# Editing a nanobody against a putative pre-16S rRNA nuclease

The starting design is a nanobody modelled against one helical face of a putative pre-16S rRNA nuclease from a Chloroflexota bacterium.

Target sequence: MRWIGVDYGESYIGVAVSNDNNTMAIPKEIILFNNHIMFFTSMLELDAFQGFVVGLPMHLSGHEGVLAEKARKFGTHLNEQFKLKIIYEDERLTSKQSESIPRKKKARYDDIAASIILQQYLDRK

Starting nanobody: QVQLQESGGGLVQPGGSLRLSCAASGSISSYTAMGWYRQPPGKQREWVATITRSGKTIYADSVKGRFAISRDNAKNTVYLQMNDLKPEDTAVYYCNAAELFRGSWGQGTQVTVSS

Structure prediction before any mutation:
């Protein structure tokens, strides 16, 4: 079963999905935060997924700040709402990779960031 | 895309009930989910309830046990039964269909809970 990659933000959420073999992360969508329940409910109605991979925006030292704490609370919320596994993925290396990935024509990169987060998880599995 | 029209709002006393309706211009059974949102005065729009095509319902914590979402596919209508209304439920209520990019929004229907 496939995974859903998530780049958490207070205004926007980036979304990615894995391919059927769980070897490639594919950027899916950038959604308003307020739409995430309906968006993920719709996705899960169409297809089976085993869980969410949520990025943690950690300090380079490895300390978790306010942003990482909010991302963990969001992951807890996703587990409570959808009863799916939550994997947290350290974002300290993902920003370097985003510079090398082709961008969509949209001005924002949240779905690409979500795909980088998800790809990092898929590569270490 | 479907056009959505909300109705059934009004002024109600605390503890009262209202039933909101959302009439769709096309088949609602083709959408994976339908939902209700609300915008309280001076606040951002917030999610209230969702019903899936398969009939699963989910609610915001603030309305659990008081609100019930339902649908009638033959009438292409989604309902929100609101019971035990409180002043904090005062808002413009919007219906929405699941959209991968953005939702379709109507004018909404005003609900005011005041003594």
């Amino acid at each position: 079963m496939r995974w859903i990659g998530v780049d958490y933000g207070e205004s926007y959420i980036g979304v990615a999905v894995s391919n059927d073999n769980n070897t490639m992360a594919i950027p899916k969508e950038i959604i308003l935060f307020n739409n995430h329940i309906m968006f993920f409910t719709s996705m899960l109605e169409l297809d089976a997924f085993q869980g969410f991979v949520v990025g943690l925006p950690m300090h380079l030292s490895g300390h978790e700040g306010v942003l990482a704490e909010k991302a963990r609370k969001f992951g807890t919320h996703l587990n409570e709402q959808f009863k799916l596994k939550i994997i947290y993925e350290d974002e300290r290396l993902t920003s370097k990779q985003s510079e090398s990935i082709p961008r969509k024509k949209k001005a924002r990169y949240d779905d690409i960031a979500a795909s980088i987060i998800l790809q990092q998880y898929l590569d270490r599995k | 895309q479907v056009q959505l029209q909300e109705s059934g709002g009004g002024l109600v006393q605390p503890g009262g009930s209202l039933r909101l309706s959302c009439a769709a211009s096309g088949s609602i059974s083709s959408y994976t989910a339908m939902g209700w949102y609300r915008q309280p005065p001076g606040k951002q729009r917030e999610w209230v309830a969702t019903i899936t095509r398969s009939g699963k319902t989910i609610y915001a914590d603030s309305v659990k046990g008081r609100f019930a979402i339902s649908r009638d596919n033959a009438k292409n209508t989604v309902y929100l039964q609101m019971n035990d209304l409180k002043p904090e439920d005062t808002a413009v209520y919007y219906c929405n269909a699941a959209e991968l990019f953005r939702g379709s929004w109507g004018q909404g229907t005003q609900v005011t809970v005041s003594s």

Numbering runs sequentially along each chain, not by an antibody scheme. All structures and binding effects here are predictions and may be mistaken.

In CDR1, the binder's T32 lies against target S42 and L46. In CDR2, T50 meets target T41, while T52 and S54 engage target E45. In CDR3, N96 rests on target M38 and F101 on target E29. The framework joins in: Y37 and R45 hydrogen-bond to target N34, and W47 covers target I37.

Each round is compared with the reference, the best design so far.

## Round 1: S54Y and L100Y

Problem: The binder's S54 hydrogen-bonds to target E45, and L100 grazes target E29 and F39. What do two tyrosines do?

Solution: They are expected to hurt greatly, and no reliable pose emerges. Replacing serine may cost a hydrogen bond, but the two effects cannot be separated.

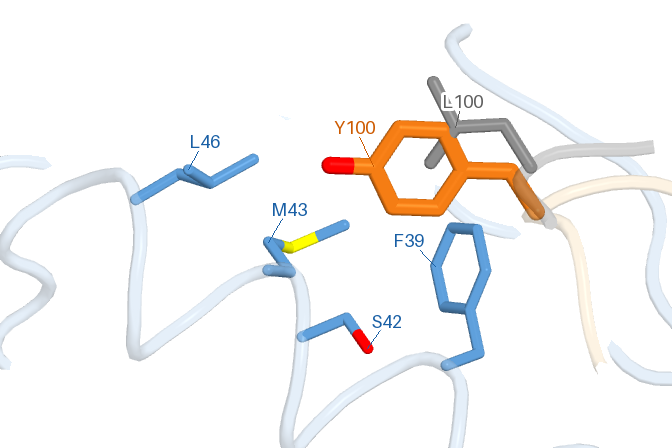
L100Y near target F39, S42, M43 and L46, with the old side chain gray, the new one orange and target residues blue. Throughout, dashed lines are the polar contacts of just the one model drawn; the text goes by what most predictions agree on, which may be fewer bonds.

## Round 2: G35A and L100P

Problem: The binder's G35 in CDR1 just reaches target M38, and L100 brushes target E29 and F39. How do alanine and proline fare?

Solution: The pair is expected to hurt, leaving the placement uncertain. Both restrict the backbone, which may matter, though neither is tested alone here.

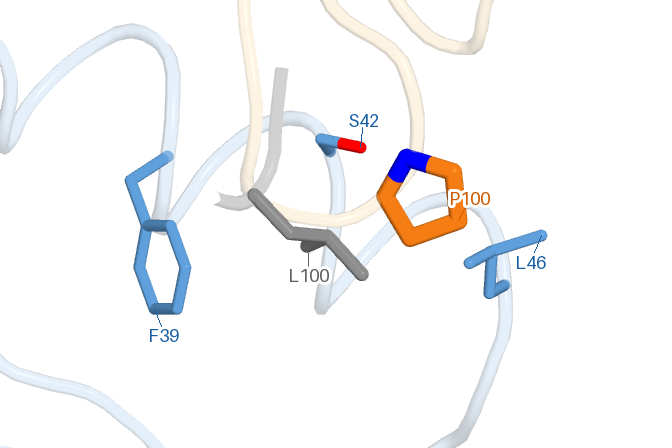
L100P laid onto the earlier pose, beside target F39, S42 and L46.

## Round 3: A98I

Problem: The binder's A98 in CDR3 lightly touches target M38 and S42. What happens with the larger isoleucine?

Solution: This edit is expected to hurt badly. With no dependable pose, the contacts offer no explanation.

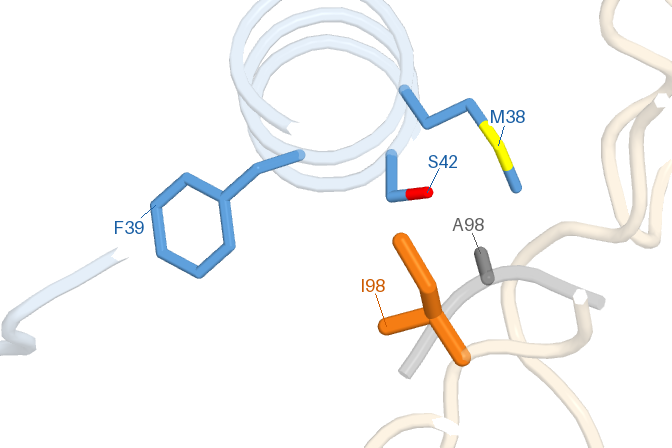
A98I with target M38, F39 and S42.

## Round 4: M34L and T52N

Problem: The binder's M34 in CDR1 skims target M38, and T52 presses on target E45. What follows from leucine and asparagine?

Solution: Together they are expected to help, and both enter the reference. L34 still only skims M38, while N52 adds a hydrogen bond to E45, as suits an amide facing a carboxylate. The binder's S54 loses its bonds to E45, but A33 gains target M38 and T41, and T50 gains M38. Closer seating on the helix may explain the gain.

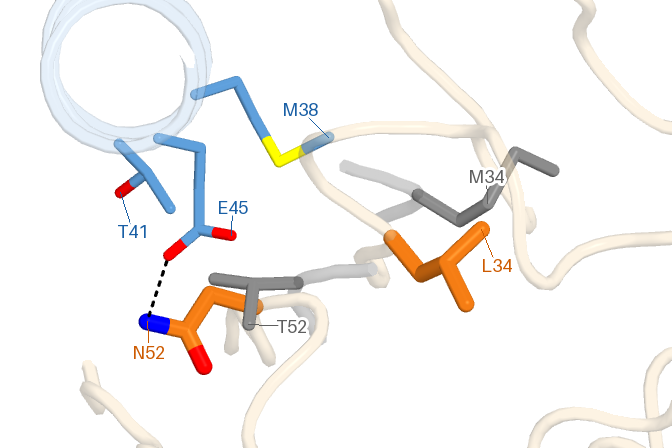
T52N and M34L with target M38, T41 and E45.

## Round 5: T32L and Y59F

Problem: The binder's T32 hydrogen-bonds to target S42 and lies against E45 and L46, while Y59 in CDR2 grazes target Q81. What do leucine and phenylalanine change?

Solution: They are expected to hurt severely, and the binder finds no convincing position. Each removes a hydroxyl, and the one bonding to S42 may be missed.

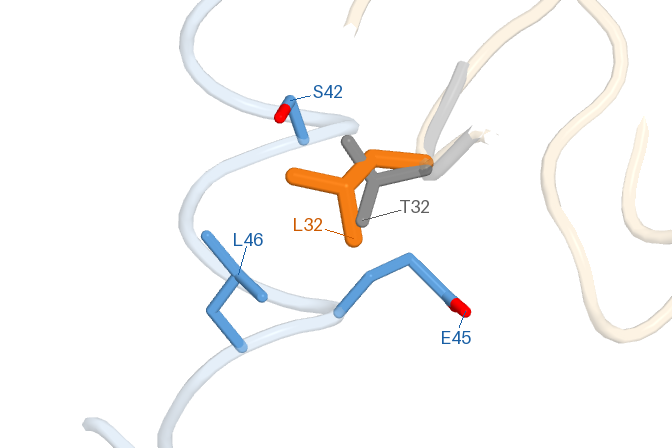
T32L placed on the earlier pose, near target S42, E45 and L46.

## Round 6: T32E

Problem: The binder's T32 still bonds to target S42 and touches E45 and L46. How does glutamate do?

Solution: On this reference it is expected to hurt greatly. No trustworthy pose is available to show why.

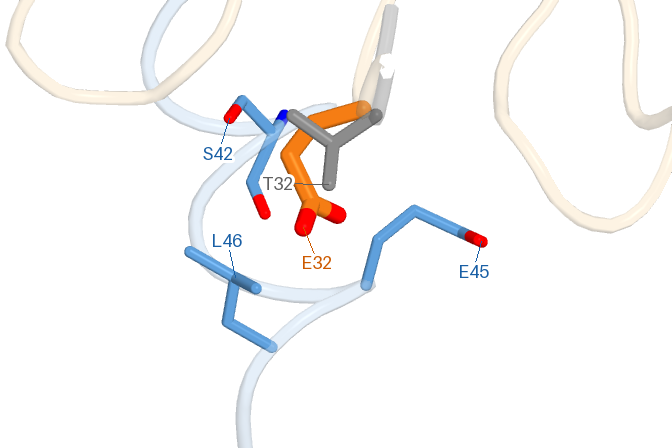
T32E overlaid on the earlier pose, with target S42, E45 and L46.

## Round 7: T32R and L34Y

Problem: The binder's T32 sits on target S42, E45 and L46, and L34 brushes target M38. What about arginine and tyrosine?

Solution: These edits are expected to hurt heavily, and the pose is unresolved. Arginine could in principle pair with E45, but either larger side chain might disturb CDR1.

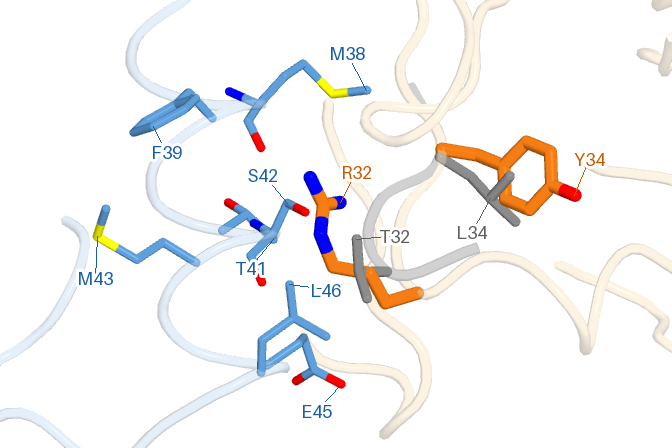
T32R and L34Y laid onto the earlier pose, around target M38, S42, E45 and L46.

## Round 8: N52A and A98M

Problem: The binder's N52 hydrogen-bonds to target E45, and A98 barely reaches target M38 and S42. What if one shrinks to alanine and the other grows to methionine?

Solution: The combination is expected to help and becomes the reference. A52 still touches E45, and flexible M98 settles against M38 and S42. The binder's S54 regains its bonds to E45, and K56 bonds to the backbone of target Q81. In exchange, the binder's R53 loses a salt bridge to E45, and L100 lets go of target F39 and S42. Room for S54 and fuller packing are both plausible causes.

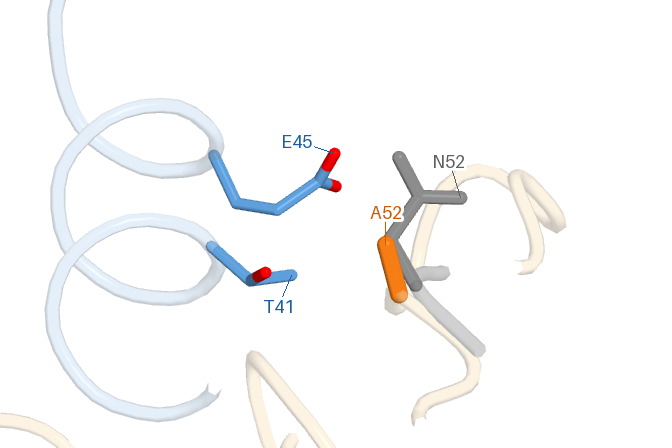
N52A with target T41 and E45.

## Round 9: R53N

Problem: The binder's R53 in CDR2 hydrogen-bonds to the backbone of target E45. What does asparagine do there?

Solution: It is expected to hurt. N53 hardly reaches E45, though the binder's A33 picks up target S42. Arginine's length and positive charge probably suit this acidic spot better.

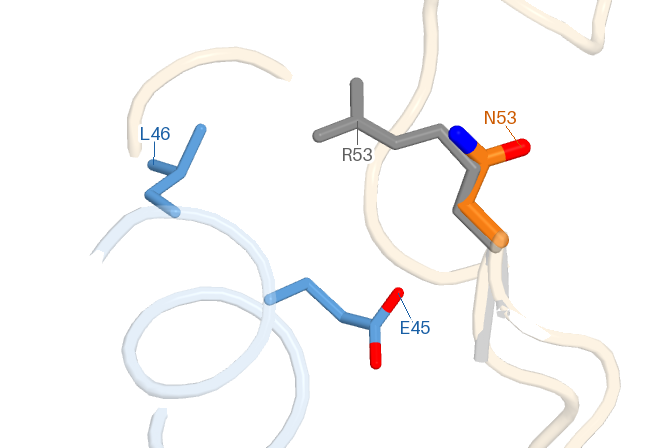
R53N beside target E45 and L46.

## Round 10: A33Y and F101Y

Problem: The binder's A33 lies against target M38 and T41, and F101 against target K28 and F39. How do tyrosines fare at both?

Solution: They are expected to hurt sharply, with no credible pose. A ring may not fit where alanine sits so near the helix, though F101Y could also contribute.

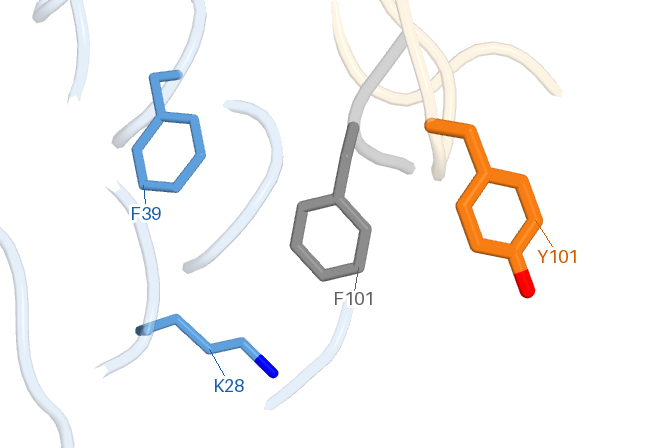
F101Y set onto the earlier pose, near target K28 and F39.

## Round 11: T32E

Problem: The binder's T32 bonds to target S42 and touches E45 and L46. What does glutamate do now that the binder carries A52 and M98?

Solution: This time it is expected to help, and it joins the reference. E32 keeps the same contacts, and the binder's F101 spreads onto target S42 and L46, while Y37 loses a hydrogen bond to target N35. The reversal from round 6 suggests that glutamate depends on the residues at 52 and 98, though the contacts do not show how.

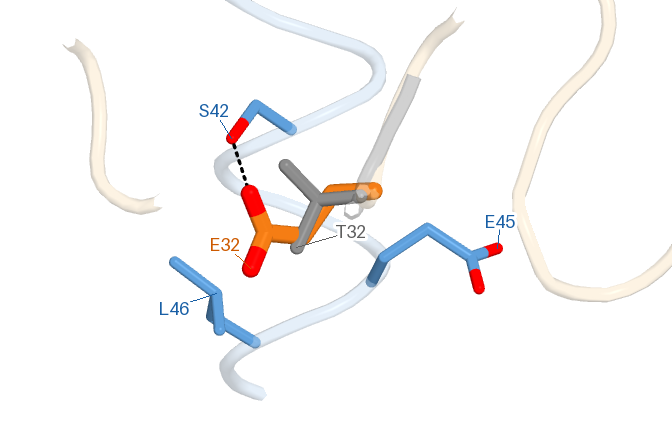
T32E with target S42, E45 and L46.

## Round 12: M98V

Problem: The binder's M98 rests on target M38 and S42. What changes with the shorter valine?

Solution: The edit is expected to make little difference, so M98 stays. V98 keeps M38 but loses S42, suggesting that the latter contact is dispensable. Since the similar isoleucine fared badly in round 3, context probably matters here too.

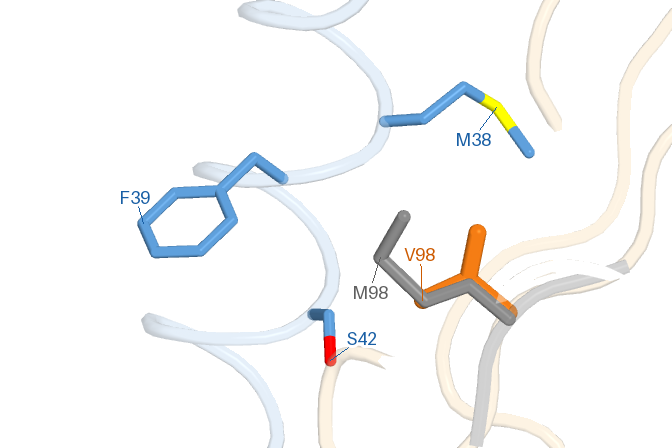
M98V near target M38, F39 and S42.

## Round 13: E32I and L34F

Problem: The binder's E32 bonds to target S42 and touches E45 and L46, while L34 grazes target M38. What do isoleucine and phenylalanine bring?

Solution: The pair is expected to hurt. I32 keeps the packing without the hydrogen bond, and F34 gains nothing. The binder's A33, R53 and N96 lose contacts with target T41, E45 and M38 respectively, hinting at looser seating overall.

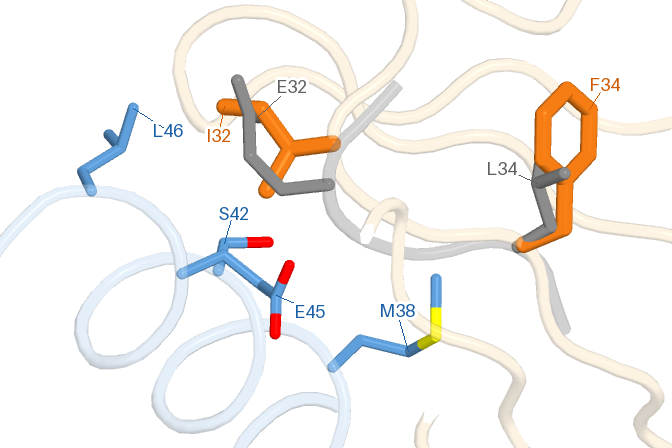
E32I and L34F with target M38, S42, E45 and L46.

## Round 14: R53Y and F101D

Problem: The binder's R53 now forms both a backbone hydrogen bond and a salt bridge with target E45, and F101 covers target K28, F39, S42, M43 and L46. How do tyrosine and aspartate compare?

Solution: They are expected to hurt a great deal. Y53 merely leans on E45, and D101 retains only a salt bridge to K28. One new charge pair probably cannot repay the loss of another and of a broad, largely nonpolar contact.

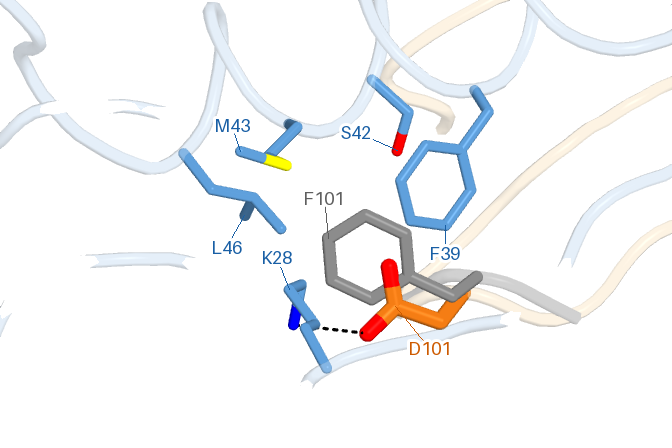
F101D with target K28, F39, S42, M43 and L46.

## Round 15: G35E and Y59N

Problem: The binder's G35 and Y59 lightly touch target M38 and Q81 respectively. What is the effect of glutamate and asparagine?

Solution: These edits are expected to hurt badly, and no firm pose results. A charge beside nonpolar M38 may be costly, or position 35 may simply lack room, which would also fit round 2. Y59N remains another possible cause.

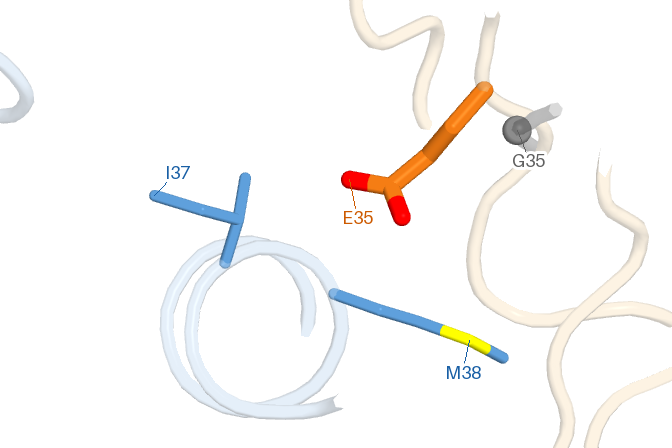
G35E near target I37 and M38.

## Round 16: I58Y

Problem: The binder's I58 in CDR2 contacts target I37, Q81 and F82. What does tyrosine do in its place?

Solution: It is expected to help, and it is carried forward. Y58 keeps all three contacts and adds target T41. The binder's Y59 gains a backbone hydrogen bond to Q81, while E32 loses its bond to target S42. The broad ring probably fills this partly nonpolar patch better.

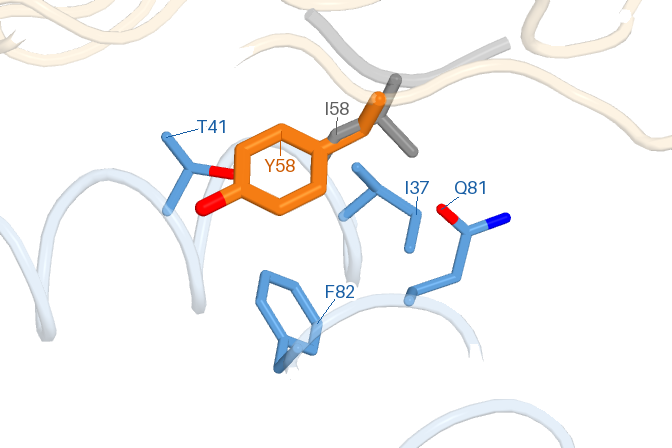
I58Y with target I37, T41, Q81 and F82.

## Round 17: L100P

Problem: The binder's L100 now lies on target L46. How does proline fare alone?

Solution: It is expected to hurt greatly. P100 meets target N35 and M38 instead, with a backbone hydrogen bond to N35. The binder's F101 loses target S42 and M43, and R53 loses its bond to the backbone of target E45. Proline likely reshapes CDR3, pulling it off its patch.

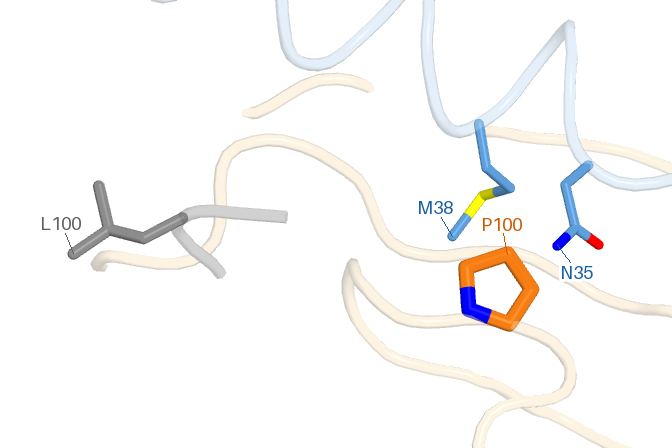
L100P near target N35 and M38, with the old binder laid onto the new pose.

## Round 18: S54Y and N96Y

Problem: The binder's S54 bonds to target E45 through both backbone and side chain, and N96 touches target M38. What do tyrosines do here?

Solution: They are expected to hurt. Y54 keeps only the backbone bond and Y96 reaches nothing new, although the binder's R53 gains a backbone bond to E45. The missing serine hydroxyl may be responsible, consistent with round 1, but neither round isolates it.

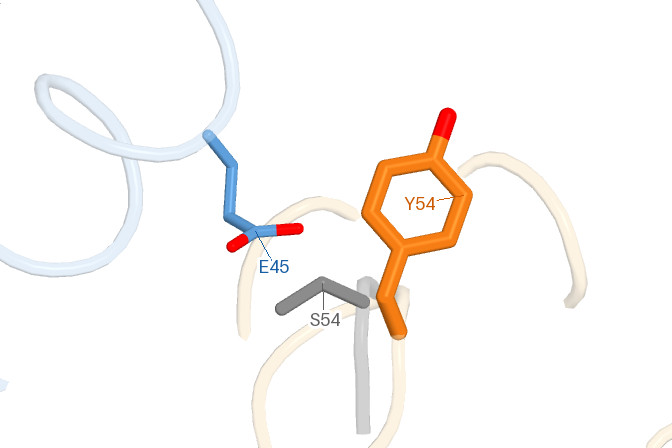
S54Y beside target E45.

## The final design

The best design is the reference from round 16, carrying T32E, M34L, T52A, I58Y and A98M. Its modelled interface is confident, and it is predicted to bind far better than the start.

Final nanobody: QVQLQESGGGLVQPGGSLRLSCAASGSISSYEALGWYRQPPGKQREWVATIARSGKTYYADSVKGRFAISRDNAKNTVYLQMNDLKPEDTAVYYCNAMELFRGSWGQGTQVTVSS

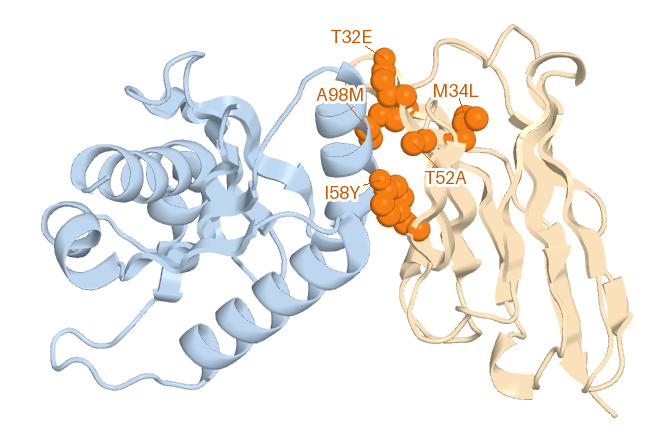
The final complex, with the target pale blue, the binder pale orange and side chains that differ from the start as orange spheres.

## What this target wants from a binder

The predictions favor close packing along the target's I37, M38, T41 and S42. The binder supplies it through small A33 and T50, along with W47, N96 and methionine or valine at 98. Framework Y37 and R45 hold target N34 by hydrogen bonds.

Aromatic rings are favored at two sites: binder Y58 over target I37, T41, Q81 and F82, and binder F101 over target F39, M43 and L46, with L100 alongside. Target E45 appears to want polar partners, namely arginine at binder 53 and serine at 54, next to a small residue at 52. Glutamate at binder 32 is favored only once A52 and M98 are present.

The predictions argue against proline at binder 100 and asparagine at 53. Less certainly, since these edits came in pairs, they disfavor rings at binder 33, 34 and 54, nonpolar residues at 32, aspartate at 101 and replacing G35.